The target is a bacterial protein containing a DUF3850 domain. Its binding site is a patch of strands edged by helices and loops, mixing aromatic, aliphatic and charged side chains.

Target sequence: MVHELKIWPEYFDAVEAGLKTFEIRQDDRGYKSGDVLTLREYDPTEQAYTGRALCRRVTYTSTFAQRAGYVVMALGNIDRSRVNVRTEQTIP

Starting design, a helical minibinder: SEDLKEFALGLANIFVYIGGGPNSPRSKRALEAAENFGDDPQEAVDALKDYVKTMSKREIKRYARYLDIEPKEVKDFFSDLVKELEEGVNQ

Predicted structure:
């Protein structure tokens, strides 16, 4: 499954550089290992998407009970041979 | 287990890149302890607990904003996650 998420510029840069390799989000979508995240850079000051985006594969989700509604996910590089994209714009 | 190690690494990575930046001594301790989880799981727990206990106001604001929760809830949120890790280590 593919999930579109917004991410602020400072965190986008860290993910792009391969340094921020984990994510924590409200689990409003049932995130699972093997899913793809499309991270769209969103500037909250300009209240606009910047036009940059990147994809990461969820390689791990927490198996522990999380606080109600949150998930910790490991982010890996994308395997292009298995991607099916369903594009939705999700703005919290 | 590998599940416990991944969770510890996840918390440490989140602390480095959401909270304090990669050069913070407290964040570095947590990340190093998590990377060496198999050798000393309790040190990873202790480093993460210490990080949560000593979060600054600036760090708390960043976590609150990132997670969309109240600042006063941040320490309890992360303390509960570290407690889950600790319970896994002690079983």
């Amino acid at each position: 499954m593919v999930h579109e998420l917004k991410i602020w510029p400072e965190y986008f840069d860290a993910v792009e550089a391969g340094l921020k390799t984990f994510e924590i989000r409200q689990d409003d979508r049932g995130y699972k290992s093997g899913d793809v995240l499309t991270l769209r850079e969103y500037d909250p000051t300009e209240q606009a998407y910047t036009g940059r985006a990147l994809c990461r594969r969820v390689t791990y989700t927490s198996t522990f009970a999380q606080r109600a509604g949150y998930v910790v996910m490991a982010l890996g590089n994308i395997d292009r041979s298995r991607v099916n994209v369903r594009t939705e714009q999700t703005i919290p | 287990s590998e599940d416990l190690k991944e969770f510890a690494l996840g918390l440490a990575n989140i602390f480095v890149y959401i909270g304090g930046g990669p050069n913070s001594p407290r964040s570095k301790r947590a990340l190093e302890a998590a990377e060496n989880f198999g050798d000393d799981p309790q040190e990873a727990v202790d480093a993460l607990k210490d990080y949560v206990k000593t979060m600054s106001k600036r760090e708390i604001k960043r976590y609150a904003r990132y997670l969309d929760i109240e600042p006063k809830e941040v320490k309890d949120f992360f303390s509960d996650l570290v407690k889950e890790l600790e319970e896994g280590v002690n079983q």

All structures and binding changes here are a computer model's predictions, not measurements. Each step makes mutations in the binder and compares the result with the baseline, the best design so far.

## Step 1: D3L, I14L, F77M

Binder D3 hydrogen-bonds to target Y60 and T63, I14 touches target I24 and V72, and F77 meets target I24 and Y70. What do D3L, I14L and F77M do?

Predicted affinity is far lower. M77 keeps its partners, L14 trades target I24 for F22 and E23, and L3 loses contact. Leucine's side chain cannot hydrogen-bond, which may explain part of the drop.

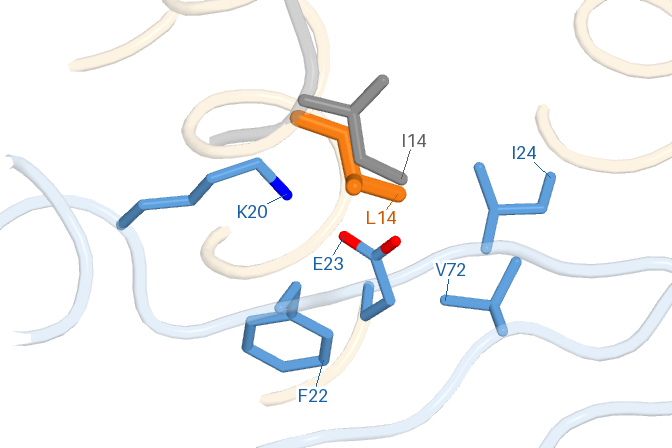
I14L near target F22, E23, I24 and V72, with the old side chain gray, the new one orange and target residues blue. Throughout, dashed lines are the polar contacts of just the one model drawn; the text follows the consensus of the predictions, so the two can differ.

## Step 2: F7L, D68N

Binder F7 lies against target S62, F64 and V72, while D68 has no lasting contact. How do F7L and D68N fare?

Predicted binding is much weaker, and the model cannot place the binder reliably. Leucine may be too small to fill the ring's hydrophobic seat, though D68N could contribute.

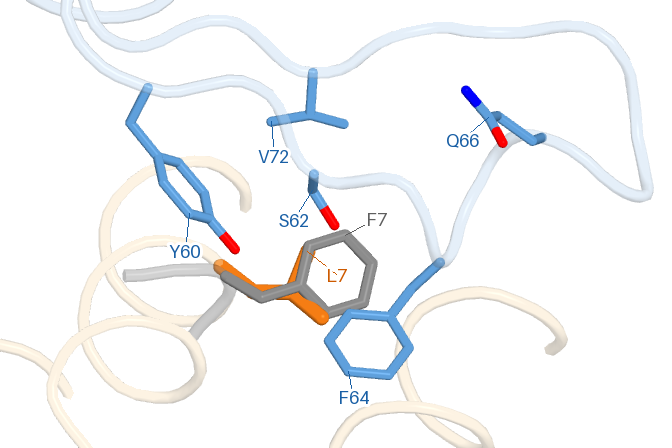
F7L near target S62, F64 and V72.

## Step 3: D3N, L67S

D3N removes the charge from the binder's hydrogen-bonding aspartate. L67S replaces a leucine that touches target I24 and Y70 and bonds to Y70 through its backbone. What follows?

The variant underperforms badly in silico, leaving its position uncertain. Small, polar serine probably covers this hydrophobic patch poorly, and the lost charge may also matter.

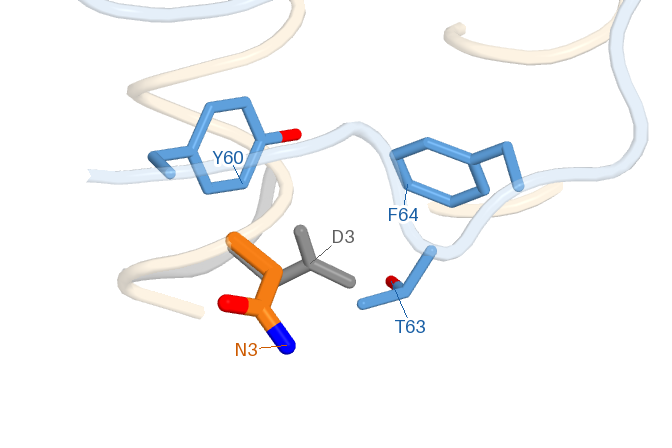
D3N overlaid on the baseline pose, near target Y60, T63 and F64.

## Step 4: L4K, Y66L, I69Y

Binder L4 touches target F64, and I69 grazes target Y70. Binder Y66 contacts target Y11, E23 and I24 and hydrogen-bonds to K20 and E23. Where do L4K, Y66L and I69Y lead?

They lead to far lower predicted affinity and no dependable placement. Losing the tyrosine's ring and hydroxyl is one plausible cause, and putting a charge beside target F64 is another.

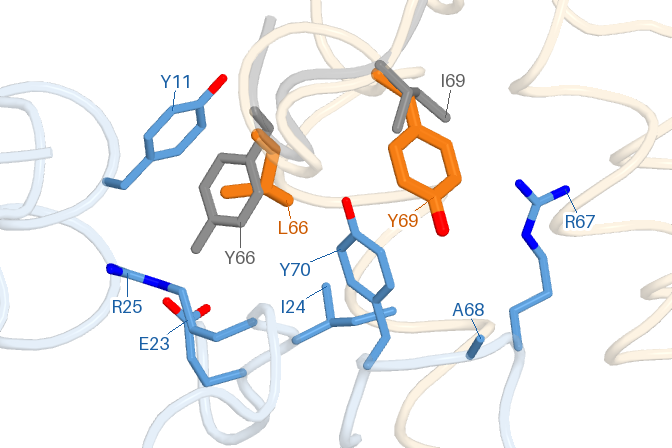
Y66L and I69Y overlaid on the baseline pose, near target Y11, E23, I24 and Y70.

## Step 5: Y17I, E84V

Binder Y17 rests on target L19 and K20, and E84 skims target F64 and A65. What comes of Y17I and E84V?

Predicted binding weakens sharply. I17 keeps both partners and V84 touches target F64, but binder I14 loses target V72 and binder R62 its hydrogen bond to target Y11. The compact, branched replacements may shift how the helices sit.

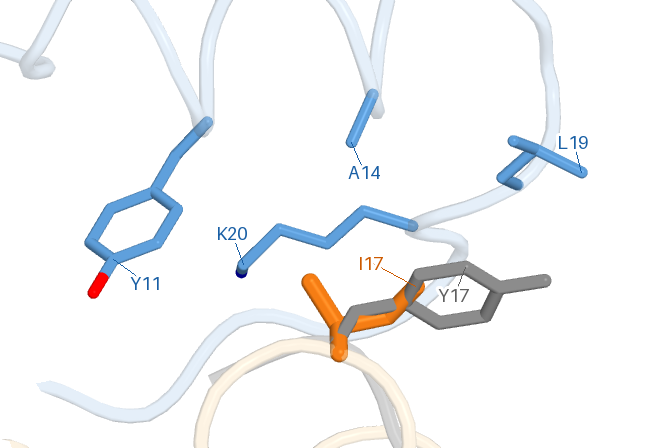
Y17I near target A14, L19 and K20.

## Step 6: L9F, N13R, I18M

Binder L9 touches target F22, and I18 touches target K20. Binder N13 hydrogen-bonds to the target backbone at L19, T21 and F22. What is the effect of L9F, N13R and I18M?

Predicted affinity falls steeply, and no trustworthy complex emerges. Asparagine's short amide suits an exposed backbone edge that arginine would likely overshoot, though its effect is not isolated.

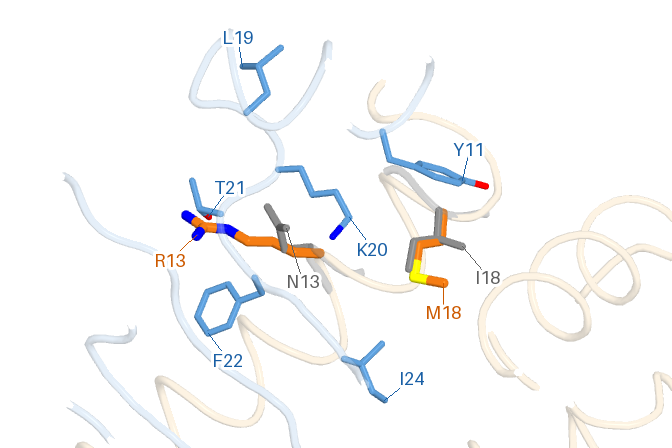
N13R and I18M overlaid on the baseline pose, near target L19, K20, T21 and F22.

## Step 7: Y66H, L67Y

Binder Y66 and L67 flank target I24, with Y66 bonding to target K20 and E23 and L67 to target Y70. How does the interface respond to Y66H and L67Y?

Predicted binding is far weaker, with the arrangement unresolved. Histidine may fall short of tyrosine's partners, while the larger ring at 67 may crowd the patch.

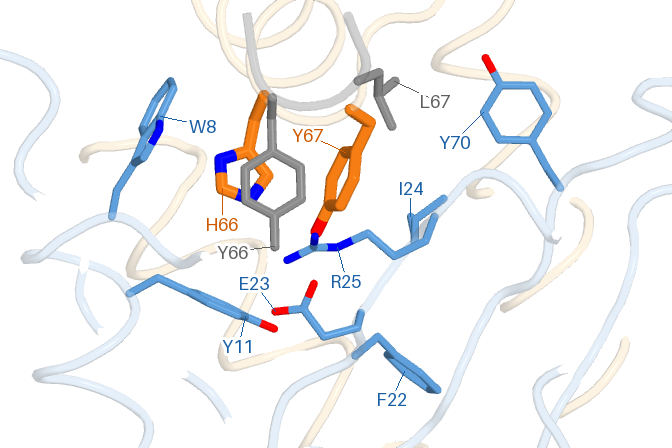
Y66H and L67Y near target Y11, E23, I24 and Y70.

## Step 8: E6Q, R65F, E84L

Binder E6 lies against target Y60, R65 against target W8, and E84 just reaches target F64 and A65. What happens with E6Q, R65F and E84L?

The design underperforms by a wide margin in silico. Q6 keeps target Y60, F65 touches target W8 and Y42, and L84 meets target F64. However, binder F7, I14 and Y66 lose target S62, V72 and Y11, respectively, suggesting that hydrophobic gains at the rim disturb the centre.

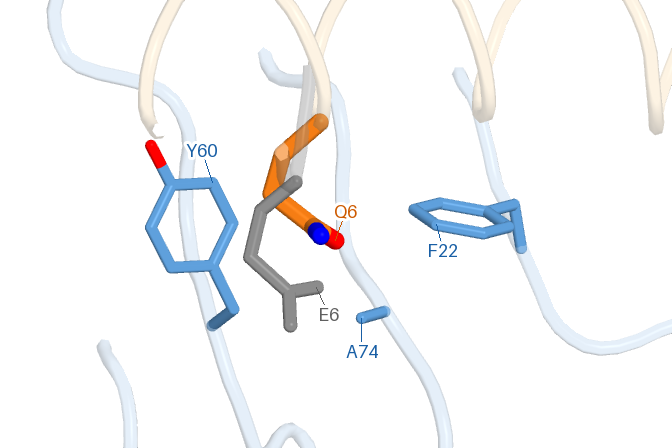
E6Q near target F22, Y60 and A74.

## Step 9: E6Q, N23D, R62K

Here E6Q, beside target Y60, joins N23D and R62K. Binder N23 has no regular partner, and R62 hydrogen-bonds to target Y11. Which way does the prediction move?

Predicted affinity is higher, and all three mutations enter the baseline. Q6 still touches target Y60, neither D23 nor K62 holds a contact, and binder I18 gains target Y11. These contacts do not explain the improvement, but it suggests that E6Q was not the main problem in step 8.

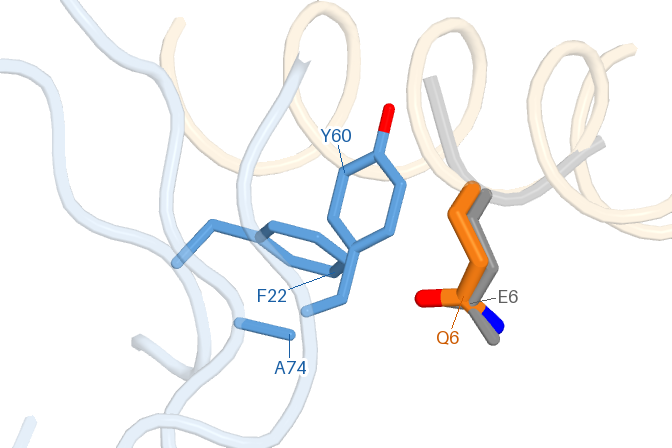
E6Q beside target Y60, with F22 and A74.

## Step 10: D3I, R65F

Binder D3 bonds to target Y60 through both backbone and side chain, and R65 leans on target W8. What do the hydrophobic replacements D3I and R65F bring?

They bring much weaker predicted binding and an unreliable placement. Isoleucine has no side-chain hydrogen bond to offer, and phenylalanine lacks the positive charge that can favor a tryptophan ring. Either could matter.

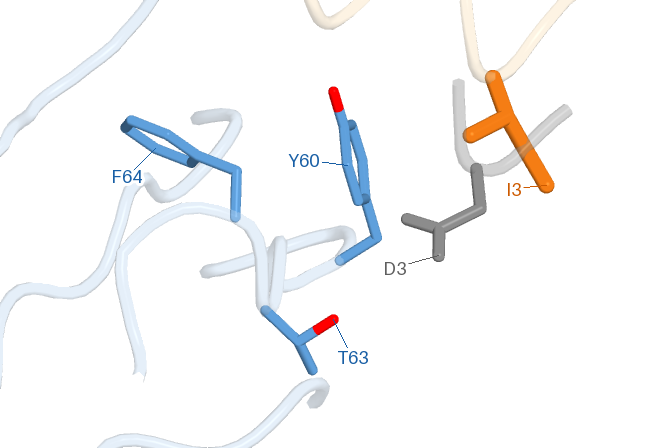
D3I near target Y60, T63 and F64.

## Step 11: D3F, F15L, R65H

D3F and R65H alter those same partners of target Y60 and W8, while F15L changes a binder residue with no stable target contact. How do they compare?

Predicted affinity is far below the baseline's, and the model settles on no clear complex. Position 3 again loses its carboxylate, and F15L might also loosen the binder's own fold.

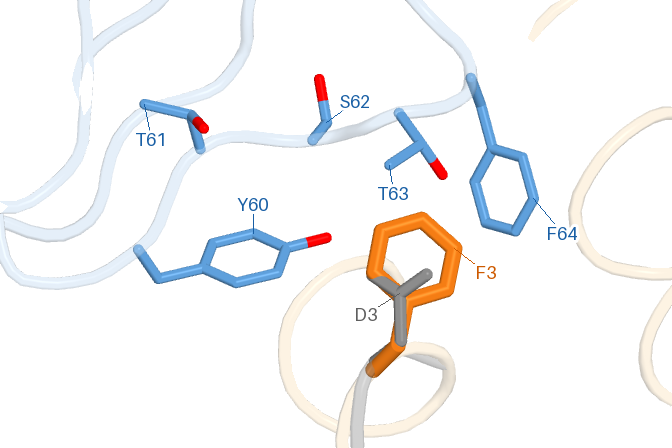
D3F overlaid on the baseline pose, near target Y60, T63 and F64.

## Step 12: Y17L, R65K, L81Y

Binder Y17 covers target L19 and K20, R65 meets target W8, and L81 touches target A65. What results from Y17L, R65K and L81Y?

The variant greatly underperforms in silico and cannot be positioned with certainty. Leucine offers less surface at 17, lysine lacks arginine's flat tip, and tyrosine may be too bulky at 81. Their effects cannot be separated.

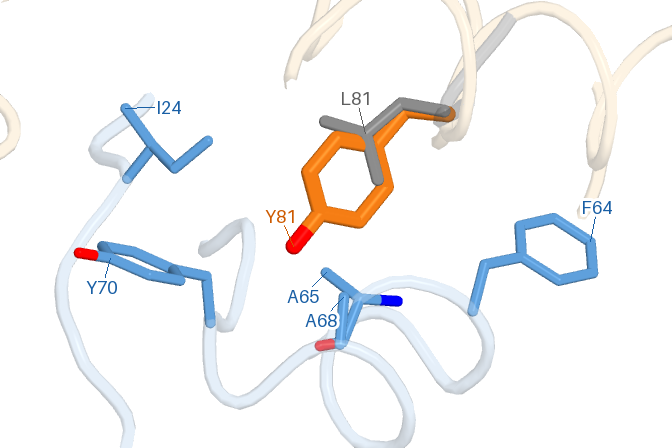
L81Y overlaid on the baseline pose, near target F64, A65 and Y70.

## Step 13: I14E, Y17R, Y66L

Binder I14 touches target I24 and V72, Y17 touches target L19 and K20, and Y66 hydrogen-bonds to target K20 and E23. What do I14E, Y17R and Y66L change?

Predicted binding becomes far weaker, with no convincing pose. Burying glutamate among hydrophobic residues is probably costly, arginine may repel target K20, and leucine cannot replace tyrosine's hydrogen bonds.

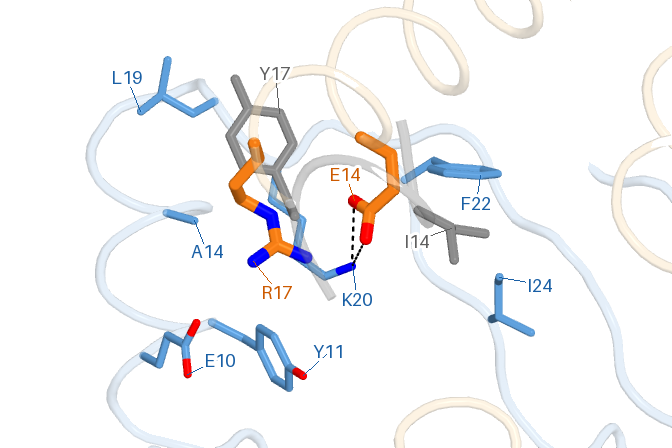
Y17R and I14E near target L19, K20, F22 and I24.

## Step 14: Y17W, I18N

Binder Y17 sits against target L19 and K20, and I18 against target Y11 and K20. How does the pair Y17W and I18N perform?

It outperforms the baseline in silico, and both mutations are kept. W17 adds target A14 and a hydrogen bond to the backbone of target L19. N18 bonds to target K20 and, through its own backbone, to target Y11. Binder Y66 loses its bond to target K20, while binder K62 gains a salt bridge with target E10. A broader ring and a polar neighbour seem to suit this edge together.

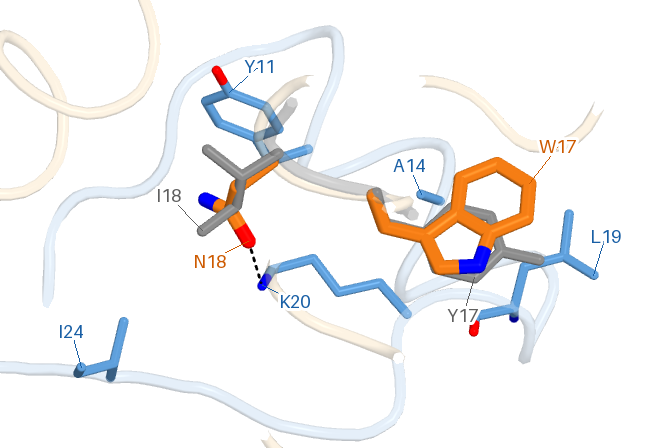
Y17W and I18N near target Y11, A14, L19 and K20.

## Step 15: F7M, N18L, E84Q

Binder F7 spans target S62, F64 and V72, N18 bonds to target Y11 and K20, and E84 touches target F64. What is the outcome of F7M, N18L and E84Q?

Predicted affinity drops a long way. M7 retains only target F64, which Q84 also touches, and L18 meets target Y11 without hydrogen bonds. The salt bridge to target E10 disappears too. Poorer filling at 7 and lost polarity at 18 are likely contributors.

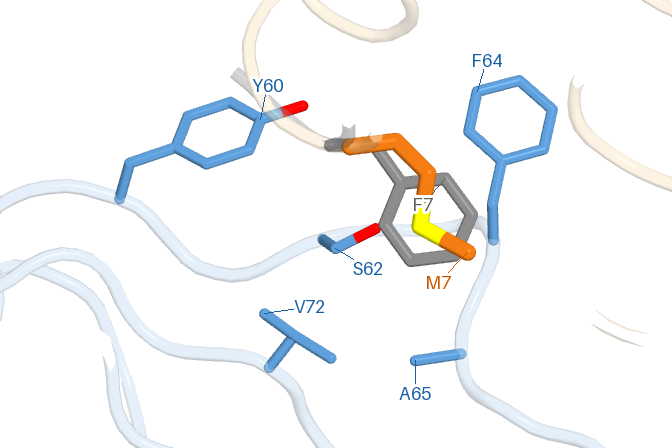
F7M near target S62, F64 and V72.

## Step 16: G21D, D80E

Neither binder G21 nor D80 keeps a contact with the target. What difference do G21D and D80E make?

Predicted binding is essentially unchanged, so the baseline stays. D21 remains unengaged, while the longer E80 forms a salt bridge with target R67. Water may compete with such a peripheral pair, leaving little gain.

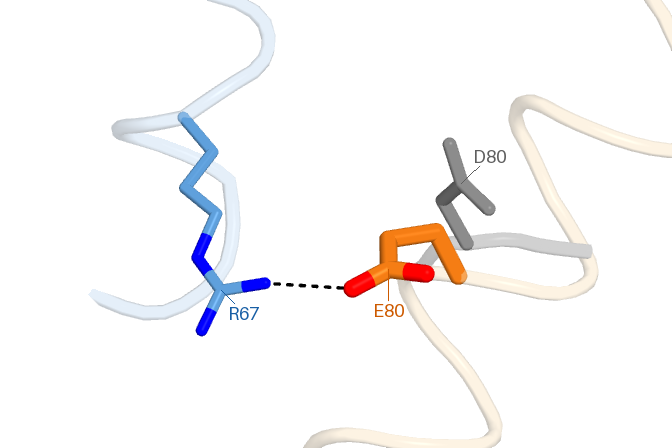
D80E near target R67.

## Step 17: F7W, L9V, R65Y

Binder F7 contacts target S62, F64 and V72, L9 touches target F22, and R65 touches target W8. How do F7W, L9V and R65Y turn out?

Predicted binding is much weaker. Each new residue keeps its predecessor's partners, and only binder D3's contact with target F64 is lost, so the contacts explain little.

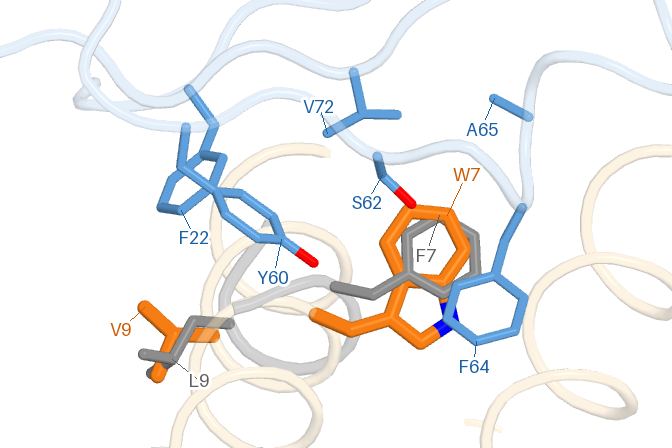
F7W and L9V near target F22, S62, F64 and V72.

## What the target wants

The best design comes from step 14 and carries E6Q, Y17W, I18N, N23D and R62K. Its modelled interface is confident, and it far outperforms the start in silico.

Final sequence: SEDLKQFALGLANIFVWNGGGPDSPRSKRALEAAENFGDDPQEAVDALKDYVKTMSKREIKKYARYLDIEPKEVKDFFSDLVKELEEGVNQ

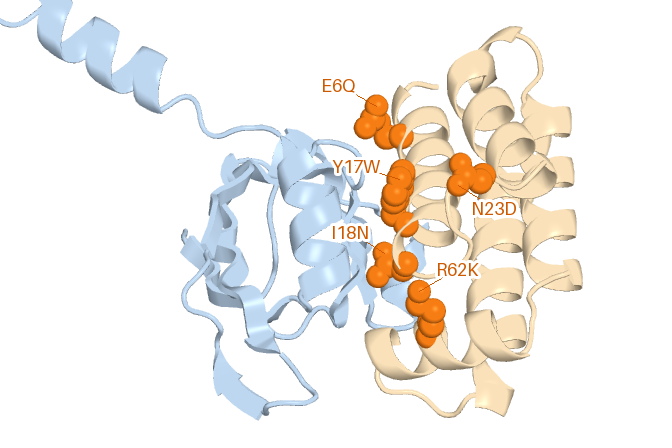
The whole final complex, with the target pale blue, the binder pale orange and side chains that differ from the start as orange spheres.

Because mutations come in groups, preferences at single positions are inferences. The predictions favor a closely fitted hydrophobic centre: binder F7 against target F64 and V72, supported by L4 and L9, with I14, L67 and F77 around target I24.

Around that centre, they favor side chains that hydrogen-bond: binder D3 to target Y60, N13 to the backbone around target T21, and Y66 to target E23. The edge at target L19 and K20 appears to suit a large aromatic at binder position 17 paired with asparagine at 18. Arginine is favored at binder position 65, beside target W8.

The predictions argue against resizing F7, putting polar or charged groups in the hydrophobic centre, and swapping hydrogen-bonding residues for greasy ones. Extra contacts at the rim do not by themselves raise predicted affinity.